# Mutating a minibinder against a Gemmatimonas four helix bundle protein

The target was a four helix bundle protein from Gemmatimonas.

Target sequence: MQDFQNLRVWHEAHAFAVAVDLAAKQSARGRAELINQLRRAADSIPANIAEGSGQLTDPQFVRFLAIALGSATESANHLMLARDTHALPIPVAEELLSRIGRVRRMLINLLKRLNAV

Starting binder sequence: DILNEFFDILDDGDESGDVEQLVRKARRFARENKAKVGPELLEKMRKGVRKTIDAPTAARVLPVLDEIDA

This is the structural model for those sequences.
Amino acid sequence: MQDFQNLRVWHEAHAFAVAVDLAAKQSARGRAELINQLRRAADSIPANIAEGSGQLTDPQFVRFLAIALGSATESANHLMLARDTHALPIPVAEELLSRIGRVRRMLINLLKRLNAV
Amino acid sequence: DILNEFFDILDDGDESGDVEQLVRKARRFARENKAKVGPELLEKMRKGVRKTIDAPTAARVLPVLDEIDA
Repeated sequence: MQDFQNLRVWHEAHAFAVAVDLAAKQSARGRAELINQLRRAADSIPANIAEGSGQLTDPQFVRFLAIALGSATESANHLMLARDTHALPIPVAEELLSRIGRVRRMLINLLKRLNAV
Repeated sequence: DILNEFFDILDDGDESGDVEQLVRKARRFARENKAKVGPELLEKMRKGVRKTIDAPTAARVLPVLDEIDA
């Protein structure tokens, strides 16, 4: 059990969620549902990392990290769709894709170190 | 948390691909934290390297961690 604020992956996931929220202002008209799905998936990542960090055991932590990784993967899917349908400007979507890629790698590495993968 | 700090160093090396920087940062970390790392924590650090760092790079990093035991 540890304070989530000591986890760099939480900080990166939090910053990603903030960046997604700010990027929503640049979304194309009529694409609100896609952008809302992206925002919800993005918010879920730091939330699940934080909840997992409050657990008493590594297997419990792993369960929440796996959910966070799933949400990170969902966020990437929505970003690819947003880029390819022009729901977000290409440079904005590409920057966010780079950021979520880093978060996913950090989650995968943490899961491996906890002997989960 | 000492373990989290070390894992952050590993993640930075993974992202950058800069093996020499990873080794330098790991060595500095070992020197600065020698007194704070017991055998259980050191073994977790070694396992983390073995699990997430490619074998050639791990061969460079694991000996640096041995400085903590020295």

All structures and binding outcomes here came from computation, not from measurement.

## Round 1: p.Asp8Tyr

Binder Asp8, in helix 1, lay against target Arg8 and formed a salt bridge with it. Tyrosine here was predicted to diminish binding relative to the starting design, which remained the incumbent. The variant could not be placed reliably on the target, perhaps because a neutral ring cannot replace the charge pairing.

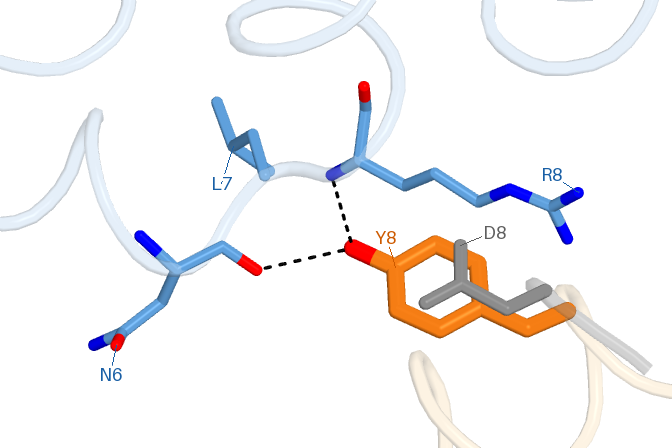
Binder mutation p.Asp8Tyr, with the old side chain in gray, the new one in orange, and target Asn6, Leu7 and Arg8 in blue. The close-ups each come from a single predicted structure, whose polar contacts are dashed; the text goes by what most predictions agree on, which may be fewer bonds.

## Round 2: p.Phe7Trp

Binder Phe7, also in helix 1, rested on target Arg113. The change to tryptophan was predicted to boost binding, and this variant became the incumbent. Trp7 met the same arginine, and its broader ring probably offered that side chain more surface.

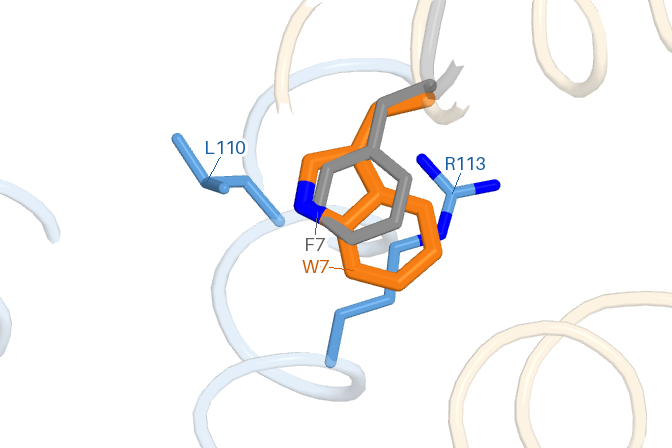
Binder p.Phe7Trp beside target Leu110 and Arg113.

## Round 3: p.Asp11Arg and p.Asp14Asn

Binder Asp11 hydrogen-bonded to target Asn109 and formed a salt bridge with Arg113, while binder Asp14 paired with target Arg105. Together, the mutations were predicted to diminish binding sharply. No dependable complex emerged, plausibly because two acids had gone and a positive charge now faced the target's arginines.

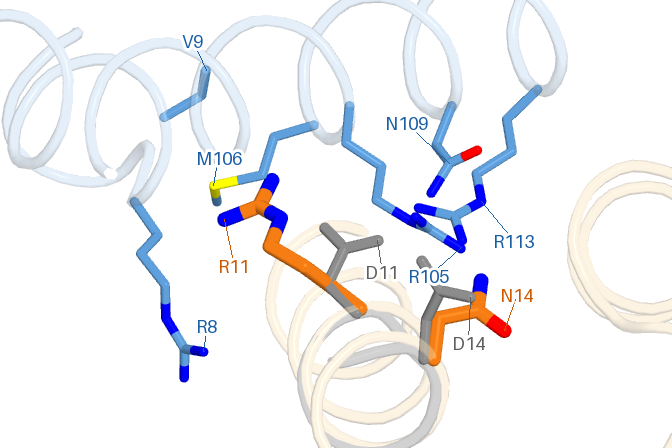
Binder p.Asp11Arg and p.Asp14Asn, overlaid on the incumbent's pose, near target Arg105, Asn109 and Arg113.

## Round 4: p.Asn4Tyr and p.Gly48Ile

Binder Asn4 only grazed target Asn6 and Leu7, and binder Gly48, in helix 3, just reached target Arg113. Predicted binding was greatly diminished. The binder's placement became uncertain, and added bulk at either site may have crowded the interface.

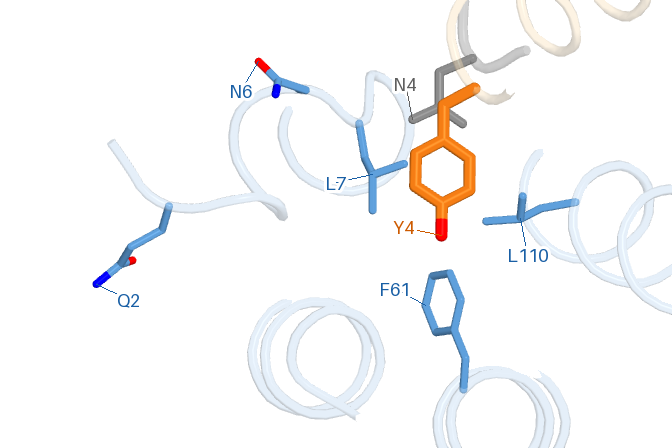
Binder p.Asn4Tyr with target residues including Gln2, Asn6 and Leu7.

## Round 5: p.Asn4Ser and p.Gly48Gln

The same lightly engaged binder positions received polar side chains. This pair was also predicted to diminish binding severely, and it gave no trustworthy bound structure. Serine is small, so bulk at position 4 could not explain both rounds; losing the asparagine or the glycine may itself have mattered.

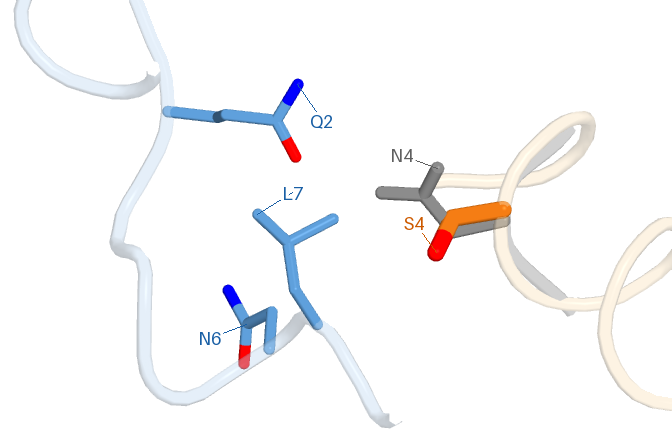
Binder p.Asn4Ser, overlaid on the incumbent's pose, near target Gln2, Asn6 and Leu7.

## Round 6: p.Asn4Leu

Binder Asn4, with its faint contact to target Asn6 and Leu7, was now mutated alone. Leucine greatly diminished computed binding. It settled against target Leu7, and binder Glu15 gained a salt bridge to target Arg105, but binder Asp8 lost its bridge to target Arg8. The new hydrophobic contact may have pulled helix 1 out of a better position.

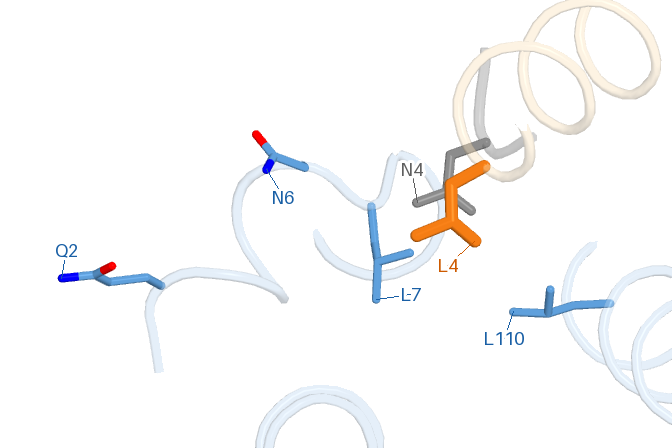
Binder p.Asn4Leu among target Gln2, Asn6, Leu7 and Leu110.

## Round 7: p.Lys51Tyr

In helix 3, binder Lys51 lay along target Lys112 and hydrogen-bonded to Asn115. Tyrosine was predicted to diminish binding substantially. The ring merely brushed Lys112 and the hydrogen bond disappeared, suggesting that a flexible chain suited this spot better.

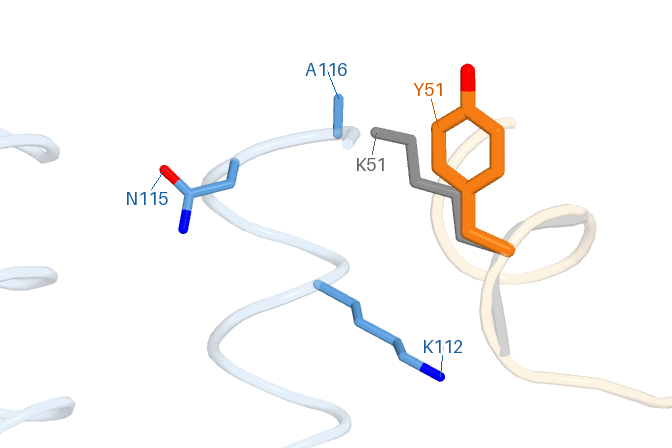
Binder p.Lys51Tyr near target Lys112, Asn115 and Ala116.

## Round 8: p.Asp11Trp and p.Gly48Glu

Binder Asp11 engaged target Asn109 and Arg113, while binder Gly48 skimmed that arginine. The combination strongly diminished predicted binding and left the bound arrangement unresolved. An acid at position 48 apparently could not stand in for Asp11, although either mutation could have done the damage.

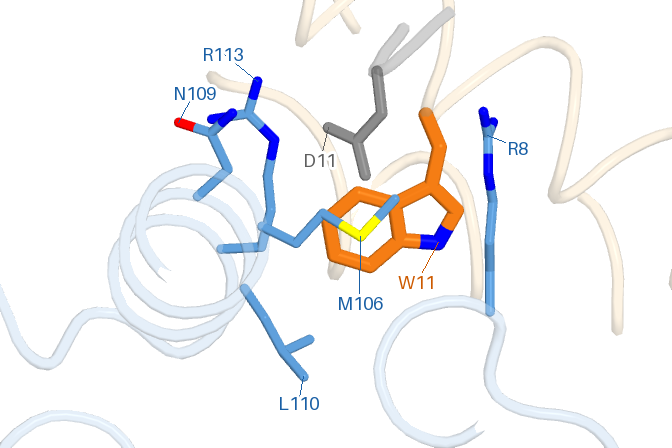
Binder p.Asp11Trp with target residues including Asn109, Leu110 and Arg113.

## Round 9: p.Asp1Glu and p.Thr52Val

Asp1, at the binder's N-terminus, touched target Asn6. Binder Thr52, in helix 3, nestled against target Asn109, Lys112 and Arg113, hydrogen-bonding to the last. The mutations were predicted to diminish binding by a wide margin.

Glu1 held no lasting contact, and both Val52 and binder Leu10 lost touch with Arg113, though binder Asp14 gained a hydrogen bond to Asn109. Valine resembles threonine in shape but lacks its hydroxyl, a likely cost that this pair did not isolate.

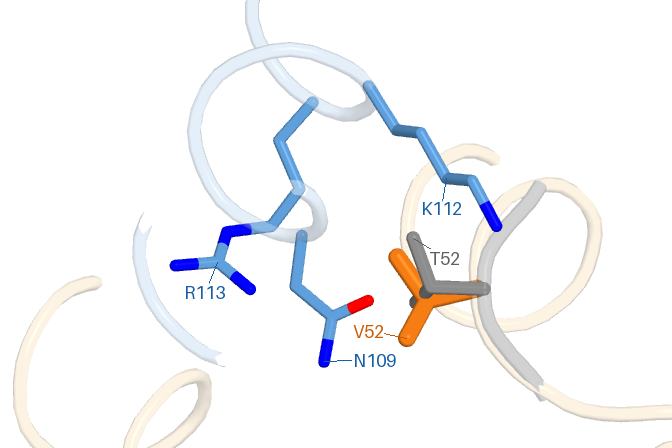
Binder p.Thr52Val beside target Asn109, Lys112 and Arg113.

## Round 10: p.Asp14Thr and p.Glu15Arg

Binder Asp14 and Glu15, in helix 1, formed salt bridges with target Arg105 and Arg102, respectively. Modelled binding diminished steeply when both were replaced. No convincing placement was found, consistent with attraction to these arginines giving way to repulsion.

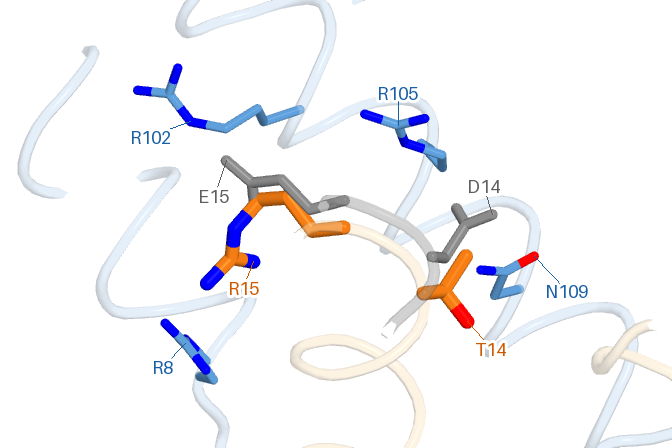
Binder p.Asp14Thr and p.Glu15Arg near target Arg8, Arg102, Arg105 and Asn109.

## Round 11: p.Asp1Gln and p.Asp12Trp

Binder Asp1 contacted target Asn6, and binder Asp12, in helix 1, paired with target Arg8. These mutations were predicted to diminish binding heavily. Gln1 only grazed target Gln2 and Asn6, and Trp12 found no stable partner. Binder Asn4 moved against target Leu7, but binder Asp8 lost its salt bridge too, so leaving Arg8 unpaired probably contributed.

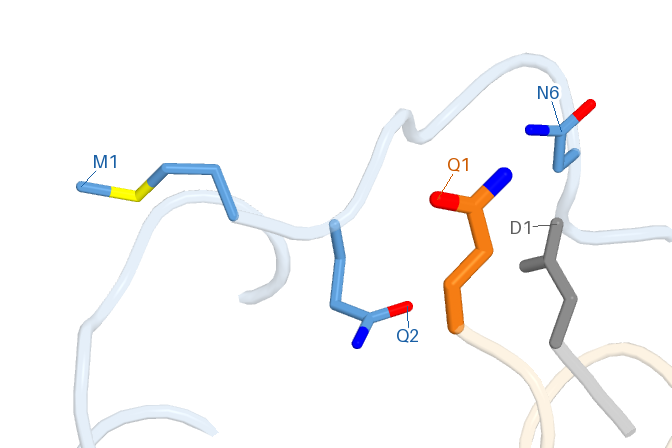
Binder p.Asp1Gln beside target Met1, Gln2 and Asn6.

## Round 12: p.Leu10Tyr and p.Asp11Glu

From helix 1, binder Leu10 leaned on target Arg113, and binder Asp11 bonded to that arginine and to target Asn109. The prediction was for greatly diminished binding, with no reliable complex. Since glutamate kept the charge, its extra length or the tyrosine's bulk may have spoiled the fit.

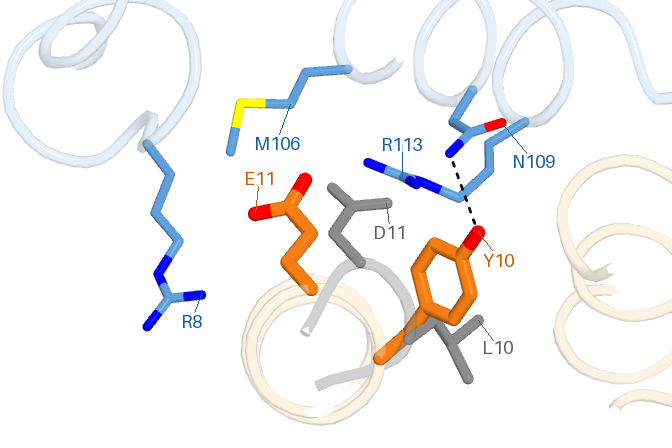
Binder p.Leu10Tyr and p.Asp11Glu near target Arg8, Met106, Asn109 and Arg113.

## Round 13: p.Lys51Phe

Binder Lys51 still contacted target Lys112 and Asn115. Phenylalanine was predicted to diminish binding, though less than tyrosine had. It too scarcely reached Lys112 and made no bond to Asn115, again suggesting that a rigid ring fitted poorly.

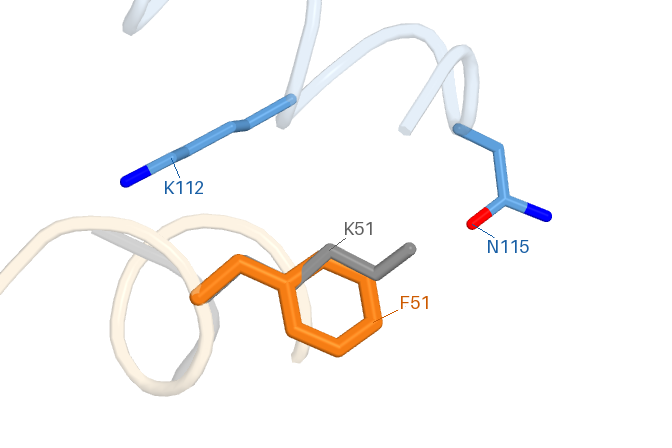
Binder p.Lys51Phe beside target Lys112 and Asn115.

## Round 14: p.Glu15Gln and p.Thr52Pro

Binder Glu15 paired with target Arg102, while binder Thr52 sat against target Asn109, Lys112 and Arg113. Expected binding diminished drastically, and the model settled on no clear docking geometry. Glutamine removed a charge, while proline removed a hydroxyl and may have distorted helix 3; either could have been responsible.

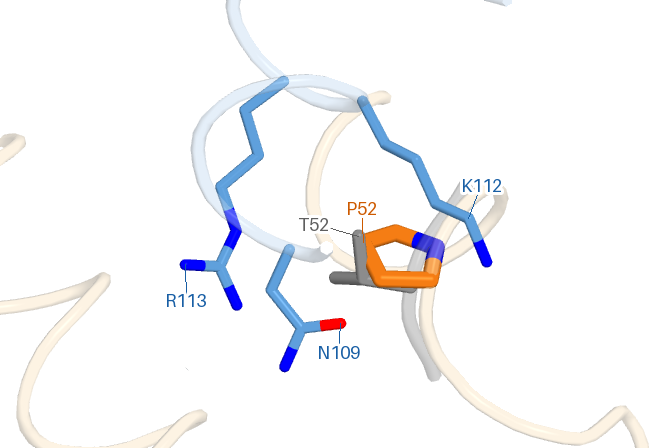
Binder p.Thr52Pro near target Asn109, Lys112 and Arg113.

## Round 15: p.Met45Phe and p.Ile53Leu

Neither binder Met45, in helix 3, nor Ile53, in the following loop, touched the target consistently. The pair was predicted to boost binding and joined Trp7 in the incumbent.

The new side chains also made no lasting target contact. Binder Asp14 gained a hydrogen bond to target Asn109, while the binder lost Leu10's contact with target Arg113, Glu15's salt bridge to target Arg102 and Thr52's contact with target Lys112. These shifts did not explain the gain, though altered packing within the binder might.

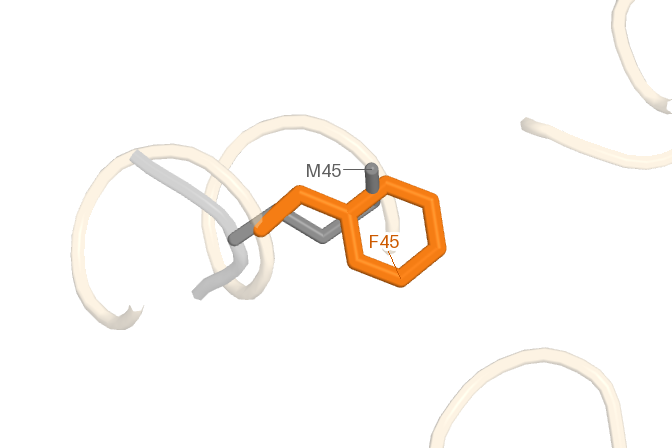
Binder p.Met45Phe, with no target residue near enough to draw.

## Round 16: p.Asp1Ser and p.Val49Ala

In the new incumbent, binder Asp1 had no persistent target contact, and neither did Val49 in helix 3. Shrinking both boosted predicted binding, and the mutations were carried forward. Ser1 and Ala49 stayed unengaged, but binder Trp7 now also reached target Leu110. A subtle adjustment of the helices may have allowed this, with neither mutation separately responsible on this evidence.

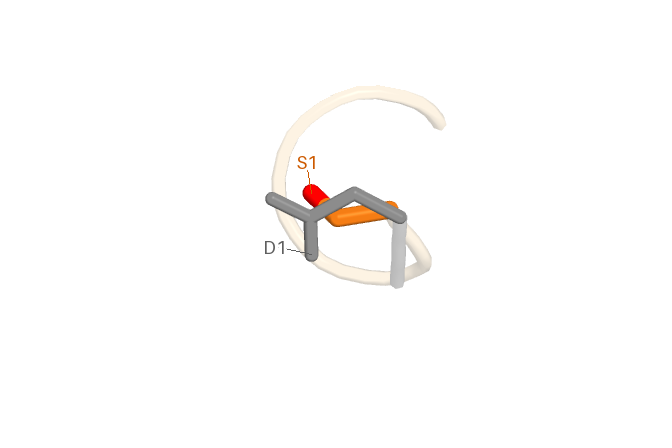
Binder p.Asp1Ser, with no target residue within drawing range.

## Round 17: p.Lys51Asn

By now, binder Lys51 lay against target Lys112 and Arg113. Asparagine was predicted to diminish binding sharply, so the incumbent stood. Asn51 still touched Lys112 and hydrogen-bonded to its backbone, and binder Lys47 gained contact with target Val117, but position 51 no longer reached Arg113. Taken with the aromatic variants, this suggested a need for lysine's flexible reach, its charge, or both.

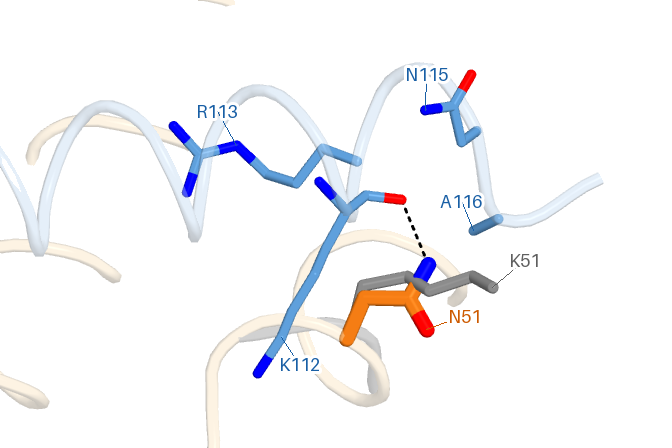
Binder p.Lys51Asn among target Lys112, Arg113, Asn115 and Ala116.

## The best design and what the target favored

The best design came from round 16 and carried p.Asp1Ser, p.Phe7Trp, p.Met45Phe, p.Val49Ala and p.Ile53Leu. Together these were predicted to boost binding greatly over the start, and the interface was modelled with confidence.

Final binder sequence: SILNEFWDILDDGDESGDVEQLVRKARRFARENKAKVGPELLEKFRKGARKTLDAPTAARVLPVLDEIDA

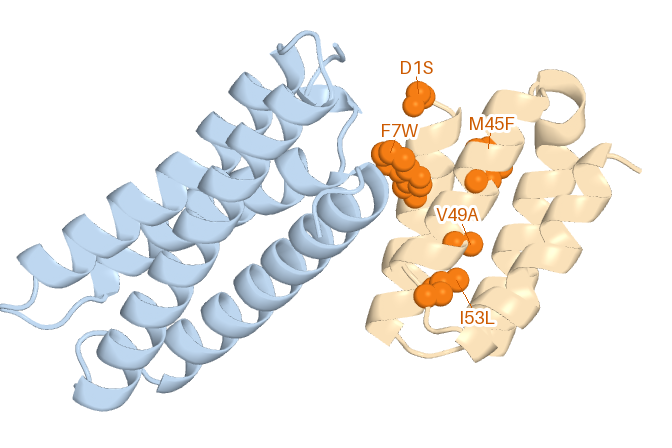
The final complex, with the target in pale blue, the binder in pale orange, and side chains that differ from the start as orange spheres.

The predictions favored an acidic face on binder helix 1, matched to the target's arginines. In the final model, binder Asp8 and Asp12 paired with target Arg8, Asp11 with target Arg113, Asp14 with target Arg105, and Glu15 once more with target Arg102. Binder Asp11 and Asp14 also hydrogen-bonded to target Asn109. A large aromatic ring at binder position 7 covered target Leu110 and Arg113.

On helix 3, the predictions favored the long Lys51 against target Lys112 and Arg113, and probably the small hydroxyl-bearing Thr52, which touched target Asn109 and hydrogen-bonded to Arg113. Binder Lys47 added a hydrogen bond to target Asn115. Further predicted gains came from paired mutations outside the contact surface.

The predictions argued against removing or reversing the interface charges of helix 1, placing a ring or a short amide at binder position 51, and putting leucine at position 4. Variants altering binder Leu10, Gly48 or Thr52 also fared poorly, but each carried a second mutation, so those warnings were less certain.